The target is a PadR family transcriptional regulator from Bacillus.

Target sequence: MNFKNEKISLHLEVVNYQYKDAKDECDRNWLRVKAKLSEENKVFETMDPCLQTSDLQYMIKWFQALPTPTYNELAFMEPNLEFEFMGEKEEEFHLVIRLSLELKPAWCKEEEYEFSISITQEDRENMIRSIEEQQRKFPKR

Starting minibinder: MKKKIVRKAIRILSLKARDFIRGENRDKEELEEFLKLLKKILDEIGDLMPPNQLEHFQALYKRLEKIVEEMDEDDDN

Computed backbone of the complex, before any changes:
């Protein structure tokens, strides 16, 4: 999954289940997410179990529903990652992305690192396909 | 304004939940106190949460309640 504007680029990738041998359904479904954030000449990389397998389906549905999502905010149990739909302008969807805790870049002194992107219909479709591919690699178990 | 305060409260809740979610804290008293807090927040602002987030916290409540019940059963034995 790739999110970018003129100055900022964020790459998110599910790399594995976090707790491979866990017996509890909730523990079994935590995903290890790799994040790479670039801001001009600064780069921040991290890994964190901030999403569950079911969150991938919520993301697909939310992106599919733009520009009329049931809720403008997409948020998860862990506060590391949030999306907000701000509206449609000039045939593009305007989103705010918020990064907290382990996903917040080391140079950010505030509680949240926030940036905006504009995506086309094609960008949205590519995003959905990227999430679907990761969902196939790491299905709910 | 209200959304920002609700989001901040949910973030605090998520941070307190981490040790219980990850199994790093199984202190019964702390679990019971957290369950009271979680229920209070769900009752008071659950309608303001995104639906997927609400579902996750409701599932967490049931999971931790079951863990506390298992502790009570072990104490009875």
């Amino acid at each position: 999954m790739n999110f970018k504007n003129e100055k900022i680029s964020l790459h998110l990738e599910v790399v594995n289940y976090q707790y491979k041998d866990a017996k509890d359904e909730c523990d079994r479904n935590w995903l290890r997410v790799k994040a790479k954030l670039s801001e001009e000449n600064k780069v921040f990389e991290t890994m964190d179990p901030c999403l569950q397998t079911s969150d991938l389906q919520y993301m697909i549905k939310w992106f599919q529903a733009l520009p009329t999502p049931t809720y403008n905010e997409l948020a998860f149990m862990e506060p590391n990652l949030e999306f907000e739909f701000m509206g449609e302008k000039e045939e593009e969807f305007h989103l705010v992305i918020r990064l907290s805790l382990e996903l917040k870049p080391a140079w950010c002194k505030e509680e949240e690192y926030e940036f905006s992107i504009s995506i086309t219909q094609e960008d949205r479709e590519n995003m959905i396909r990227s999430i679907e591919e990761q969902q196939r690699k790491f299905p709910k178990r | 304004m209200k959304k920002k305060i609700v989001r901040k409260a949910i973030r605090i809740l998520s941070l307190k939940a981490r040790d219980f979610i990850r199994g790093e804290n199984r202190d019964k008293e702390e679990l019971e106190e957290f369950l009271k807090l979680l229920k209070k927040i769900l009752d008071e602002i659950g309608d303001l949460m995104p639906p997927n987030q609400l579902e996750h916290f409701q599932a967490l409540y049931k999971r931790l309640e079951k863990i506390v019940e298992e502790m009570d059963e072990d104490d009875d034995n």

Every structure and change in binding described here is a computed prediction, not a measurement.

## Ser14Glu

Ser14, in the binder's first helix, hydrogen-bonds to the backbone of the target's Met77 and rests against Pro79. Replacing it with glutamate is predicted to weaken binding, so the starting design remains the working design. The mutant has no reliable pose from which to read contacts. Plausibly, a spot this close to the target's backbone has little room for a longer, charged side chain.

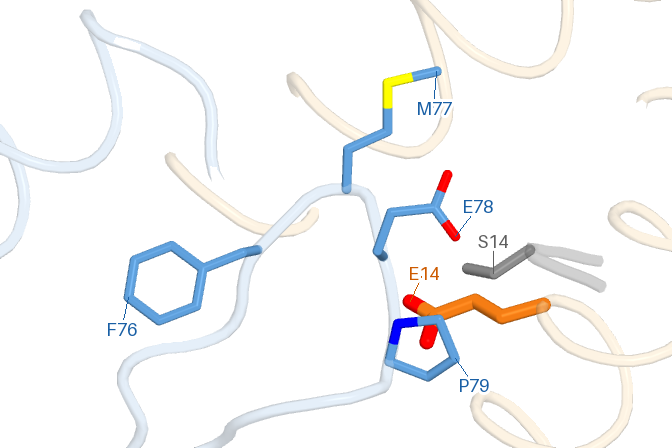
Ser14Glu with the target's Met77, Glu78 and Pro79, showing the old side chain in gray, the new one in orange and target residues in blue. Each close-up shows one of several predicted models, with close polar atoms joined by dashes; the text counts only contacts that most of the models share.

## Glu24Gln

Glu24 sits in a binder loop and makes no lasting contact with the target. With glutamine here, predicted binding is much stronger, and this mutant becomes the working design.

Gln24 only grazes the target's Asp27, but the binder's Arg22 gains a salt bridge to Asp48 and packs against Pro49, while its His56 gains a hydrogen bond to Gln52. Removing a negative charge probably lets the loop settle nearer this acidic surface.

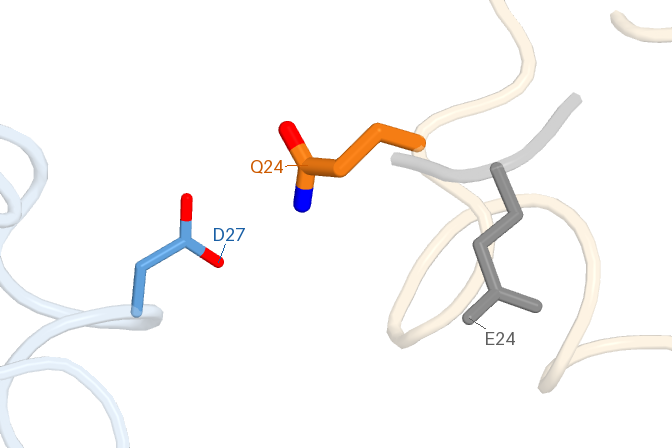
Glu24Gln beside the target's Asp27.

## Arg26Tyr

Arg26, in the same binder loop, also has no consistent partner on the target. Tyrosine in its place is predicted to weaken binding and is not kept. Tyr26 finds no partner either, and contacts elsewhere shift in both directions. The arginine's positive charge may help near an acidic target even without a fixed pairing.

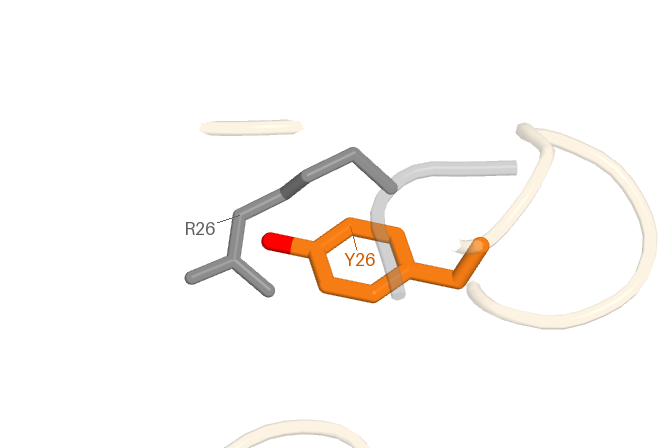
Arg26Tyr, with the old binder laid onto the new pose and no target residue close enough to draw.

## Gln53Arg

In the binder's third helix, Gln53 packs against the target's Ala75 and Phe76 and hydrogen-bonds to the Phe76 backbone. The arginine mutant has much weaker predicted binding, so glutamine stays.

Arg53 still touches Ala75 and forms a salt bridge with the target's Glu82, but loses its hold on Phe76. A new charge pair apparently cannot make up for the glutamine's close fit.

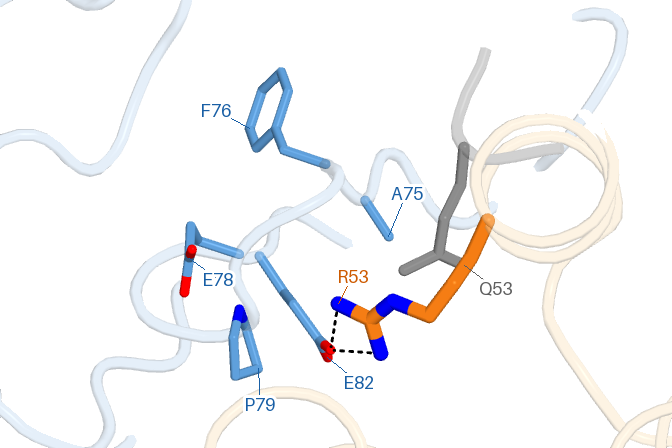
Gln53Arg with the target's Ala75, Phe76 and Glu82.

## Leu37Glu

Leu37 belongs to the binder's second helix and has no steady contact with the target. Mutating it to glutamate is predicted to weaken binding sharply, and the mutant is set aside.

Glu37 does not engage the target either, yet the binder's Arg22 loses its contacts with Asp48, Pro49 and Glu78. Leucine may help pack the binder's own helices, in which case a charge here could disturb how they present their side chains.

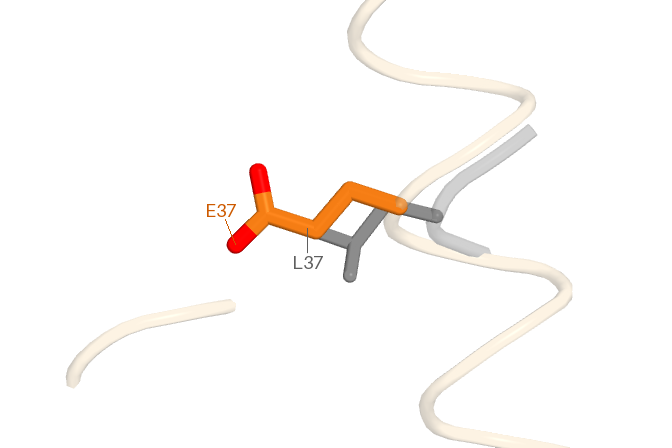
Leu37Glu, with no target residue near enough to show.

## His56Gln

His56, in the binder's third helix, hydrogen-bonds to the target's Gln52 and Asp55 and packs against both, as well as Met77. Glutamine is predicted to strengthen binding and joins the working design.

Gln56 gives up the target's Gln52 but keeps the Asp55 hydrogen bond and the Met77 packing. It also leans on Tyr58 and bonds to the Met77 backbone. A flexible amide, able to both donate and accept hydrogen bonds, seems to fit this site better than a rigid ring.

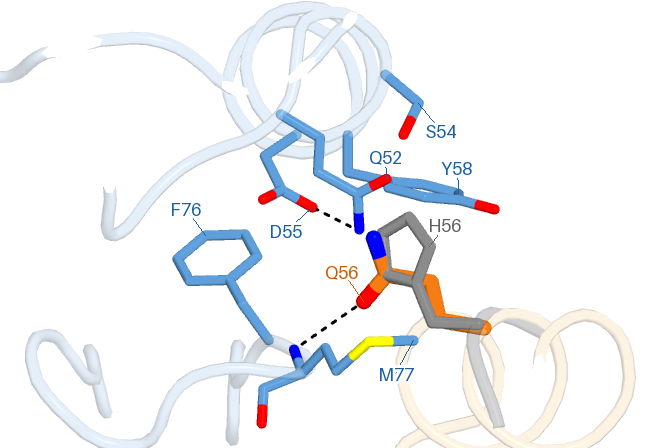
His56Gln among the target's Gln52, Asp55, Tyr58 and Met77.

## Met49Gln

Met49, in the loop before the binder's third helix, only brushes the target's Tyr71. Predicted binding is far weaker with glutamine, so methionine is retained. The mutant's pose is too uncertain to interpret. One possibility is that the hydrophobic methionine tucks into the binder and steadies the loop.

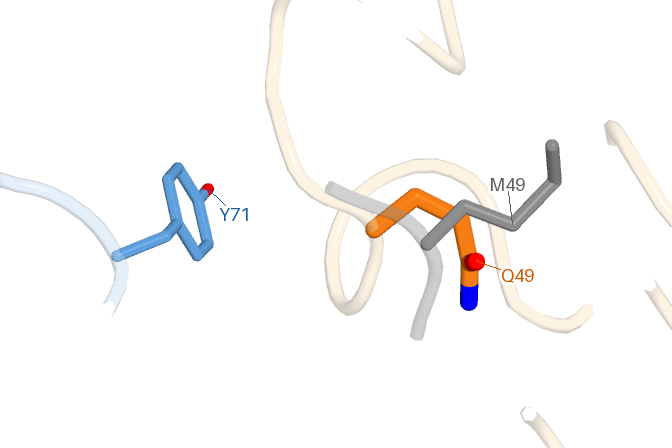
Met49Gln next to the target's Tyr71.

## Ile5Glu

Ile5 lies early in the binder's first helix, without any regular target contact. Swapping in glutamate is predicted to strengthen binding, and the mutation is carried forward.

Glu5 has no target partner either. Along the same helix, Arg7 gains a salt bridge to the target's Glu73, Arg11 packs on Leu101 and Ser14 bonds to Glu78, while hydrogen bonds to Ser100 and Asn80 disappear. The benefit is probably indirect, since glutamate tends to stabilize the start of a helix and could pair with the binder's nearby lysines.

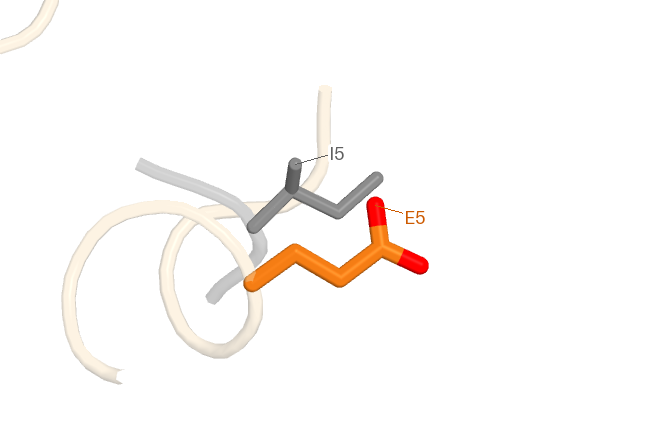
Ile5Glu, with no target residue close enough to draw.

## Arg26Tyr in a new context

In the current working design, the binder's Arg26 forms a salt bridge with the target's Asp24. This time, tyrosine is predicted to weaken binding greatly, and arginine stays. Tyr26 cannot form the bridge and makes no steady contact in its place. The penalty may be larger than before because there is now a specific charge pair to lose.

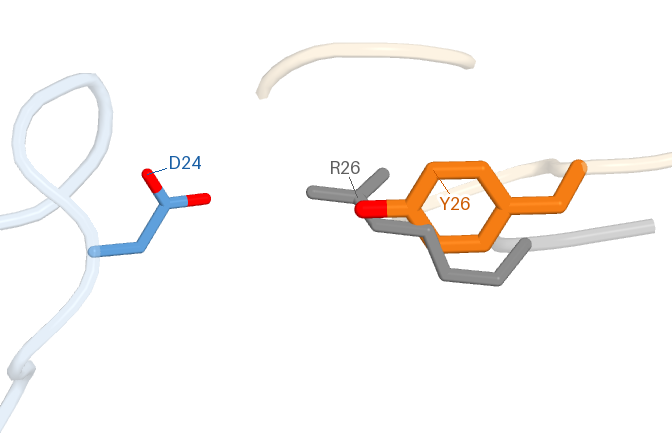
Arg26Tyr near the target's Asp24.

## Arg7Lys

From the binder's first helix, Arg7 forms salt bridges with the target's Glu73, Glu82 and Glu112, and packs against Arg98 despite their like charges. The lysine mutant has weaker predicted binding and is dropped.

Lys7 keeps Glu73 and Glu82 but loses Glu112, and it remains near the charge of Arg98 without packing on it. Arginine's broad, flat guanidinium group is likely better at spanning scattered carboxylates and lying against another arginine.

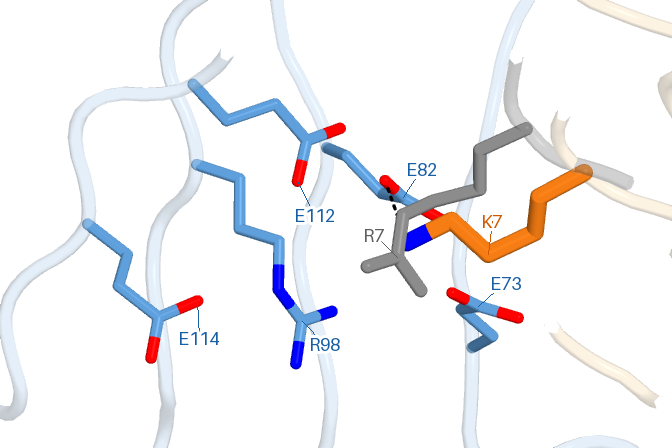
Arg7Lys with the target's Glu73, Glu82, Arg98 and Glu112.

## Leu15Phe

The binder's Leu15, further along the first helix, packs against the target's Leu101. Phenylalanine is predicted to weaken binding, leaving the working design as it was. Phe15 loses the contact and finds no other. The stiff ring is hydrophobic too, but seems to be a poorer shape for this spot.

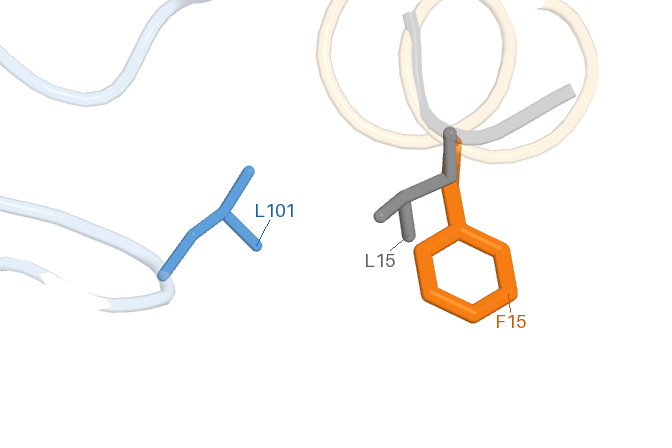
Leu15Phe beside the target's Leu101.

## Gln53Lys

The binder's Gln53, still packed on the target's Ala75 and Phe76 and bonded to the latter's backbone, now becomes lysine. Predicted binding is much weaker, and the mutation is not kept.

Lys53 preserves the Phe76 packing and hydrogen bond but loses Ala75, and the binder's Arg7 parts from Glu73 and Arg98. The backbone bond alone is evidently not enough. Taken with the arginine mutant, this suggests that the site prefers a shorter, neutral side chain.

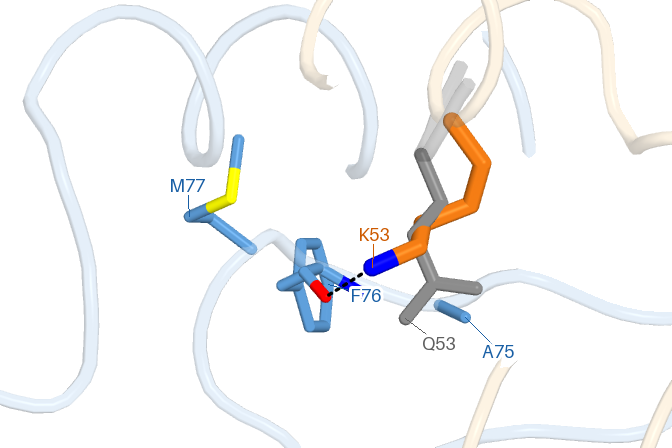
Gln53Lys with the target's Ala75, Phe76 and Met77.

## Arg18Gln

Arg18, in the binder's first helix, packs against the target's Glu78 and makes salt bridges to it and Glu102. Changing it to glutamine is predicted to weaken binding, so Arg18 remains.

Gln18 scarcely reaches either glutamate, and the binder's Ser14 and Gln56 lose their bonds to the Met77 backbone. This acidic pair probably calls for both the length and the charge of arginine.

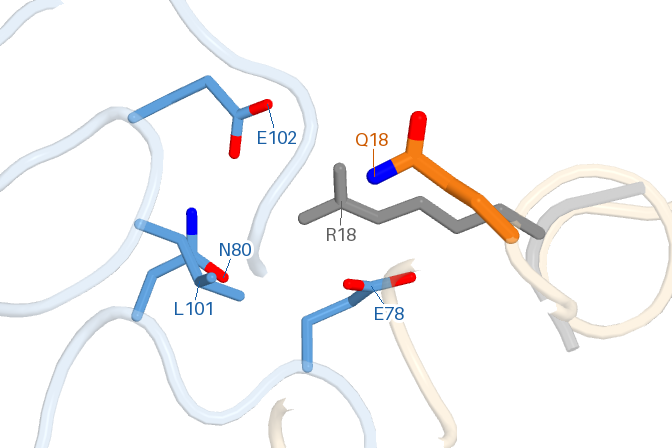
Arg18Gln facing the target's Glu78 and Glu102.

## Arg11Lys

Arg11, also in the binder's first helix, lies against the target's Pro79 and Leu101 and pairs with Glu112. With lysine, predicted binding is weaker, and the working design is unchanged.

Lys11 keeps Pro79 and the salt bridge, packs on Glu112 and adds a hydrogen bond to Ser100, but leaves Leu101. These contacts do not clearly explain the result, although the binder's Arg7, Ser14 and Pro50 each lose an interaction too.

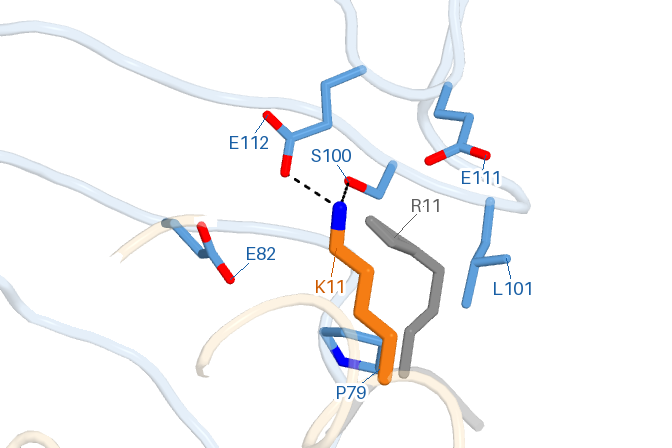
Arg11Lys among the target's Pro79, Ser100, Leu101 and Glu112.

## Pro51Asp

Pro51 opens the binder's third helix and packs on the target's Tyr71. Aspartate here is predicted to weaken binding and is passed over. Asp51 trades the packing for a hydrogen bond to the same tyrosine. An exposed hydrogen bond competes with water, so it may be worth less than proline's nonpolar contact and rigid backbone.

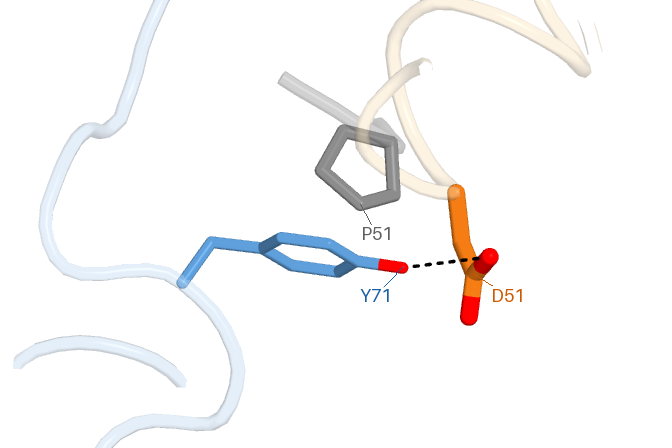
Pro51Asp beside the target's Tyr71.

## Gln56Asn

The binder's Gln56 hydrogen-bonds to the target's Asp55 and the Met77 backbone, and packs on Tyr58 and Met77. Shortening it to asparagine makes predicted binding far weaker, so glutamine is retained. Asn56 keeps only the Met77 packing. It carries the same amide, but with one less carbon it apparently cannot reach the hydrogen-bonding partners.

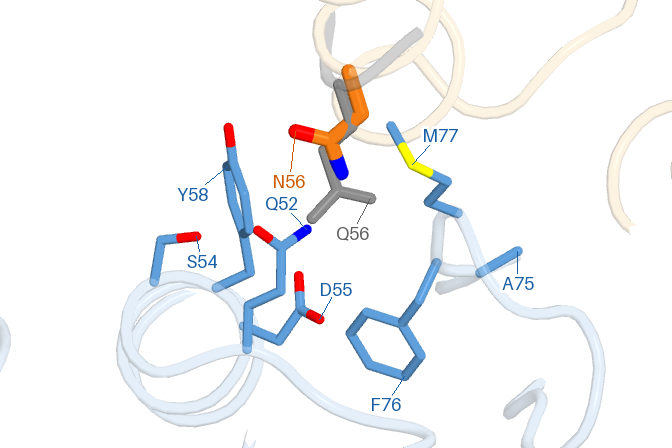
Gln56Asn with the target's Asp55, Tyr58 and Met77.

## Gln56Asp

The same binder glutamine, linking the target's Asp55, Tyr58 and Met77, is next replaced by aspartate. This is predicted to weaken binding severely, and Gln56 stays.

Asp56 packs on Met77, forms no hydrogen bonds with the target and puts a negative charge beside Asp55. Repulsion probably hurts, but neutral asparagine also fares badly, so the short reach may be reason enough.

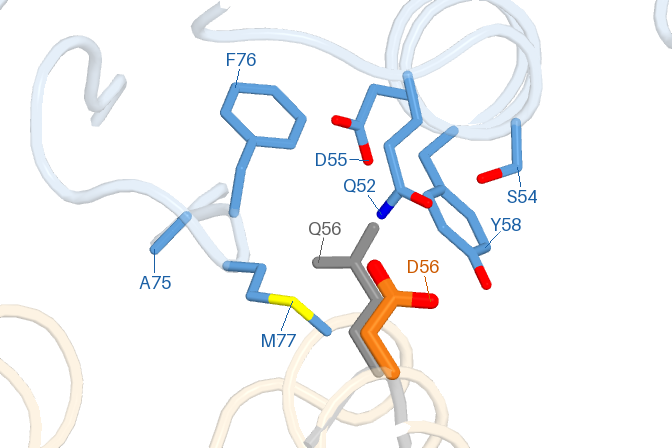
Gln56Asp with the target's Asp55, Tyr58 and Met77.

## Gln53Glu

Glutamate now replaces the binder's Gln53, which sits against the target's Ala75 and Phe76. Predicted binding is much weaker, and this mutant is discarded.

Glu53 touches Ala75 but loses both the Phe76 packing and the backbone hydrogen bond. It has nearly glutamine's shape, yet is charged and cannot donate a hydrogen bond from its side chain. With arginine and lysine also faring poorly, the site appears to want glutamine's combination of length, neutrality and hydrogen bonding.

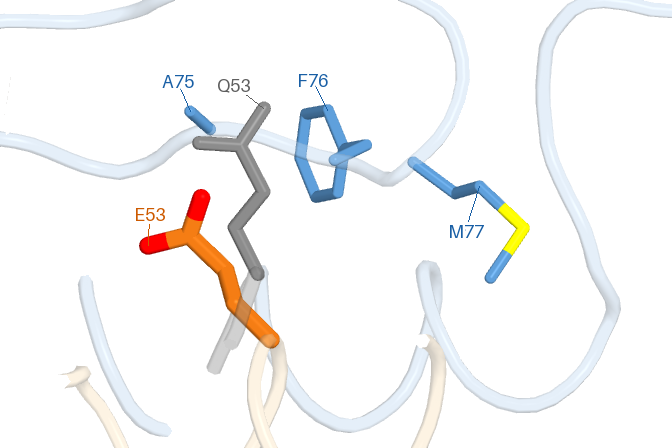
Gln53Glu with the target's Ala75, Phe76 and Met77.

## Lys2Thr

Lys2 lies just ahead of the binder's first helix and has no stable contact with the target. Threonine is predicted to strengthen binding and is adopted into the working design.

Thr2 makes no steady contact itself. The binder's Arg7 and Arg11 gain packing on the target's Glu112, and Ile10 on Pro79, while Ser14 and Gln56 lose their bonds to the Met77 backbone and Arg18 stops packing on Glu78. This mixed exchange offers no clear explanation, though threonine often caps the start of a helix and may steady this one.

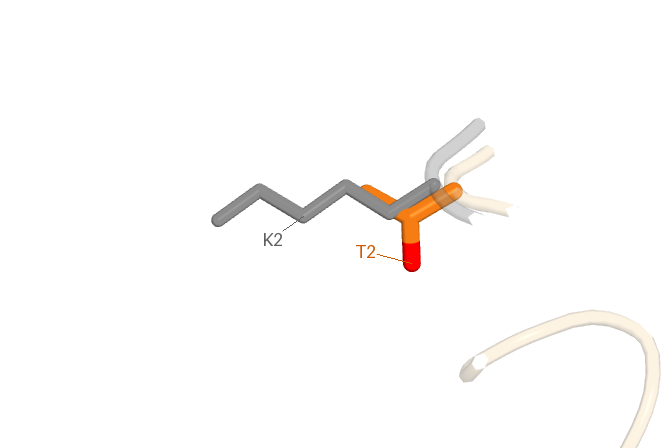
Lys2Thr, with no target residue near enough to show.

## What this target wants

The best design combines Lys2Thr, Ile5Glu, Glu24Gln and His56Gln. Its predicted binding is much stronger than the starting design's, and its interface is modelled with confidence.

Final sequence: MTKKEVRKAIRILSLKARDFIRGQNRDKEELEEFLKLLKKILDEIGDLMPPNQLEQFQALYKRLEKIVEEMDEDDDN

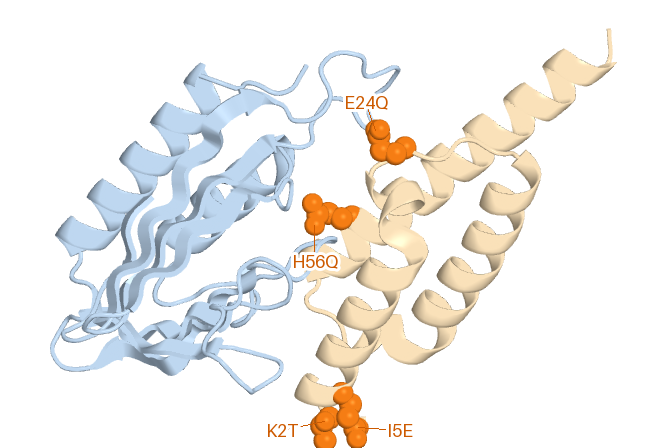
The final complex, with the target in pale blue, the binder in pale orange and the side chains that differ from the start as orange spheres.

The predictions favor arginines facing the target's acidic residues. Binder Arg7 pairs with Glu82 and Glu112, Arg11 with Glu111 and Glu112, Arg18 with Glu78 and Glu102, and Arg26 with Asp24 and Asp27. Even lysine falls short at positions 7 and 11. Arg22 and Arg63 add further salt bridges, though neither was mutated.

Around the target's stretch from Ala75 to Pro79, the predictions favor neutral side chains that fit closely: glutamine at binder positions 53 and 56, and serine over glutamate at 14. The binder's Ile21, Phe57 and Leu60, all untested, pack around the target's Met77. Leu15 against the target's Leu101 and Pro51 against its Tyr71 supply nonpolar contacts worth preserving.

Residues with little direct contact matter too. The predictions favor keeping the binder's Leu37 and Met49 hydrophobic, with threonine at 2, glutamate at 5 and glutamine at 24. They disfavor either charge at 53, shorter side chains at 56, an aromatic ring at 15 or 26, and trading a close fit for a new salt bridge or hydrogen bond.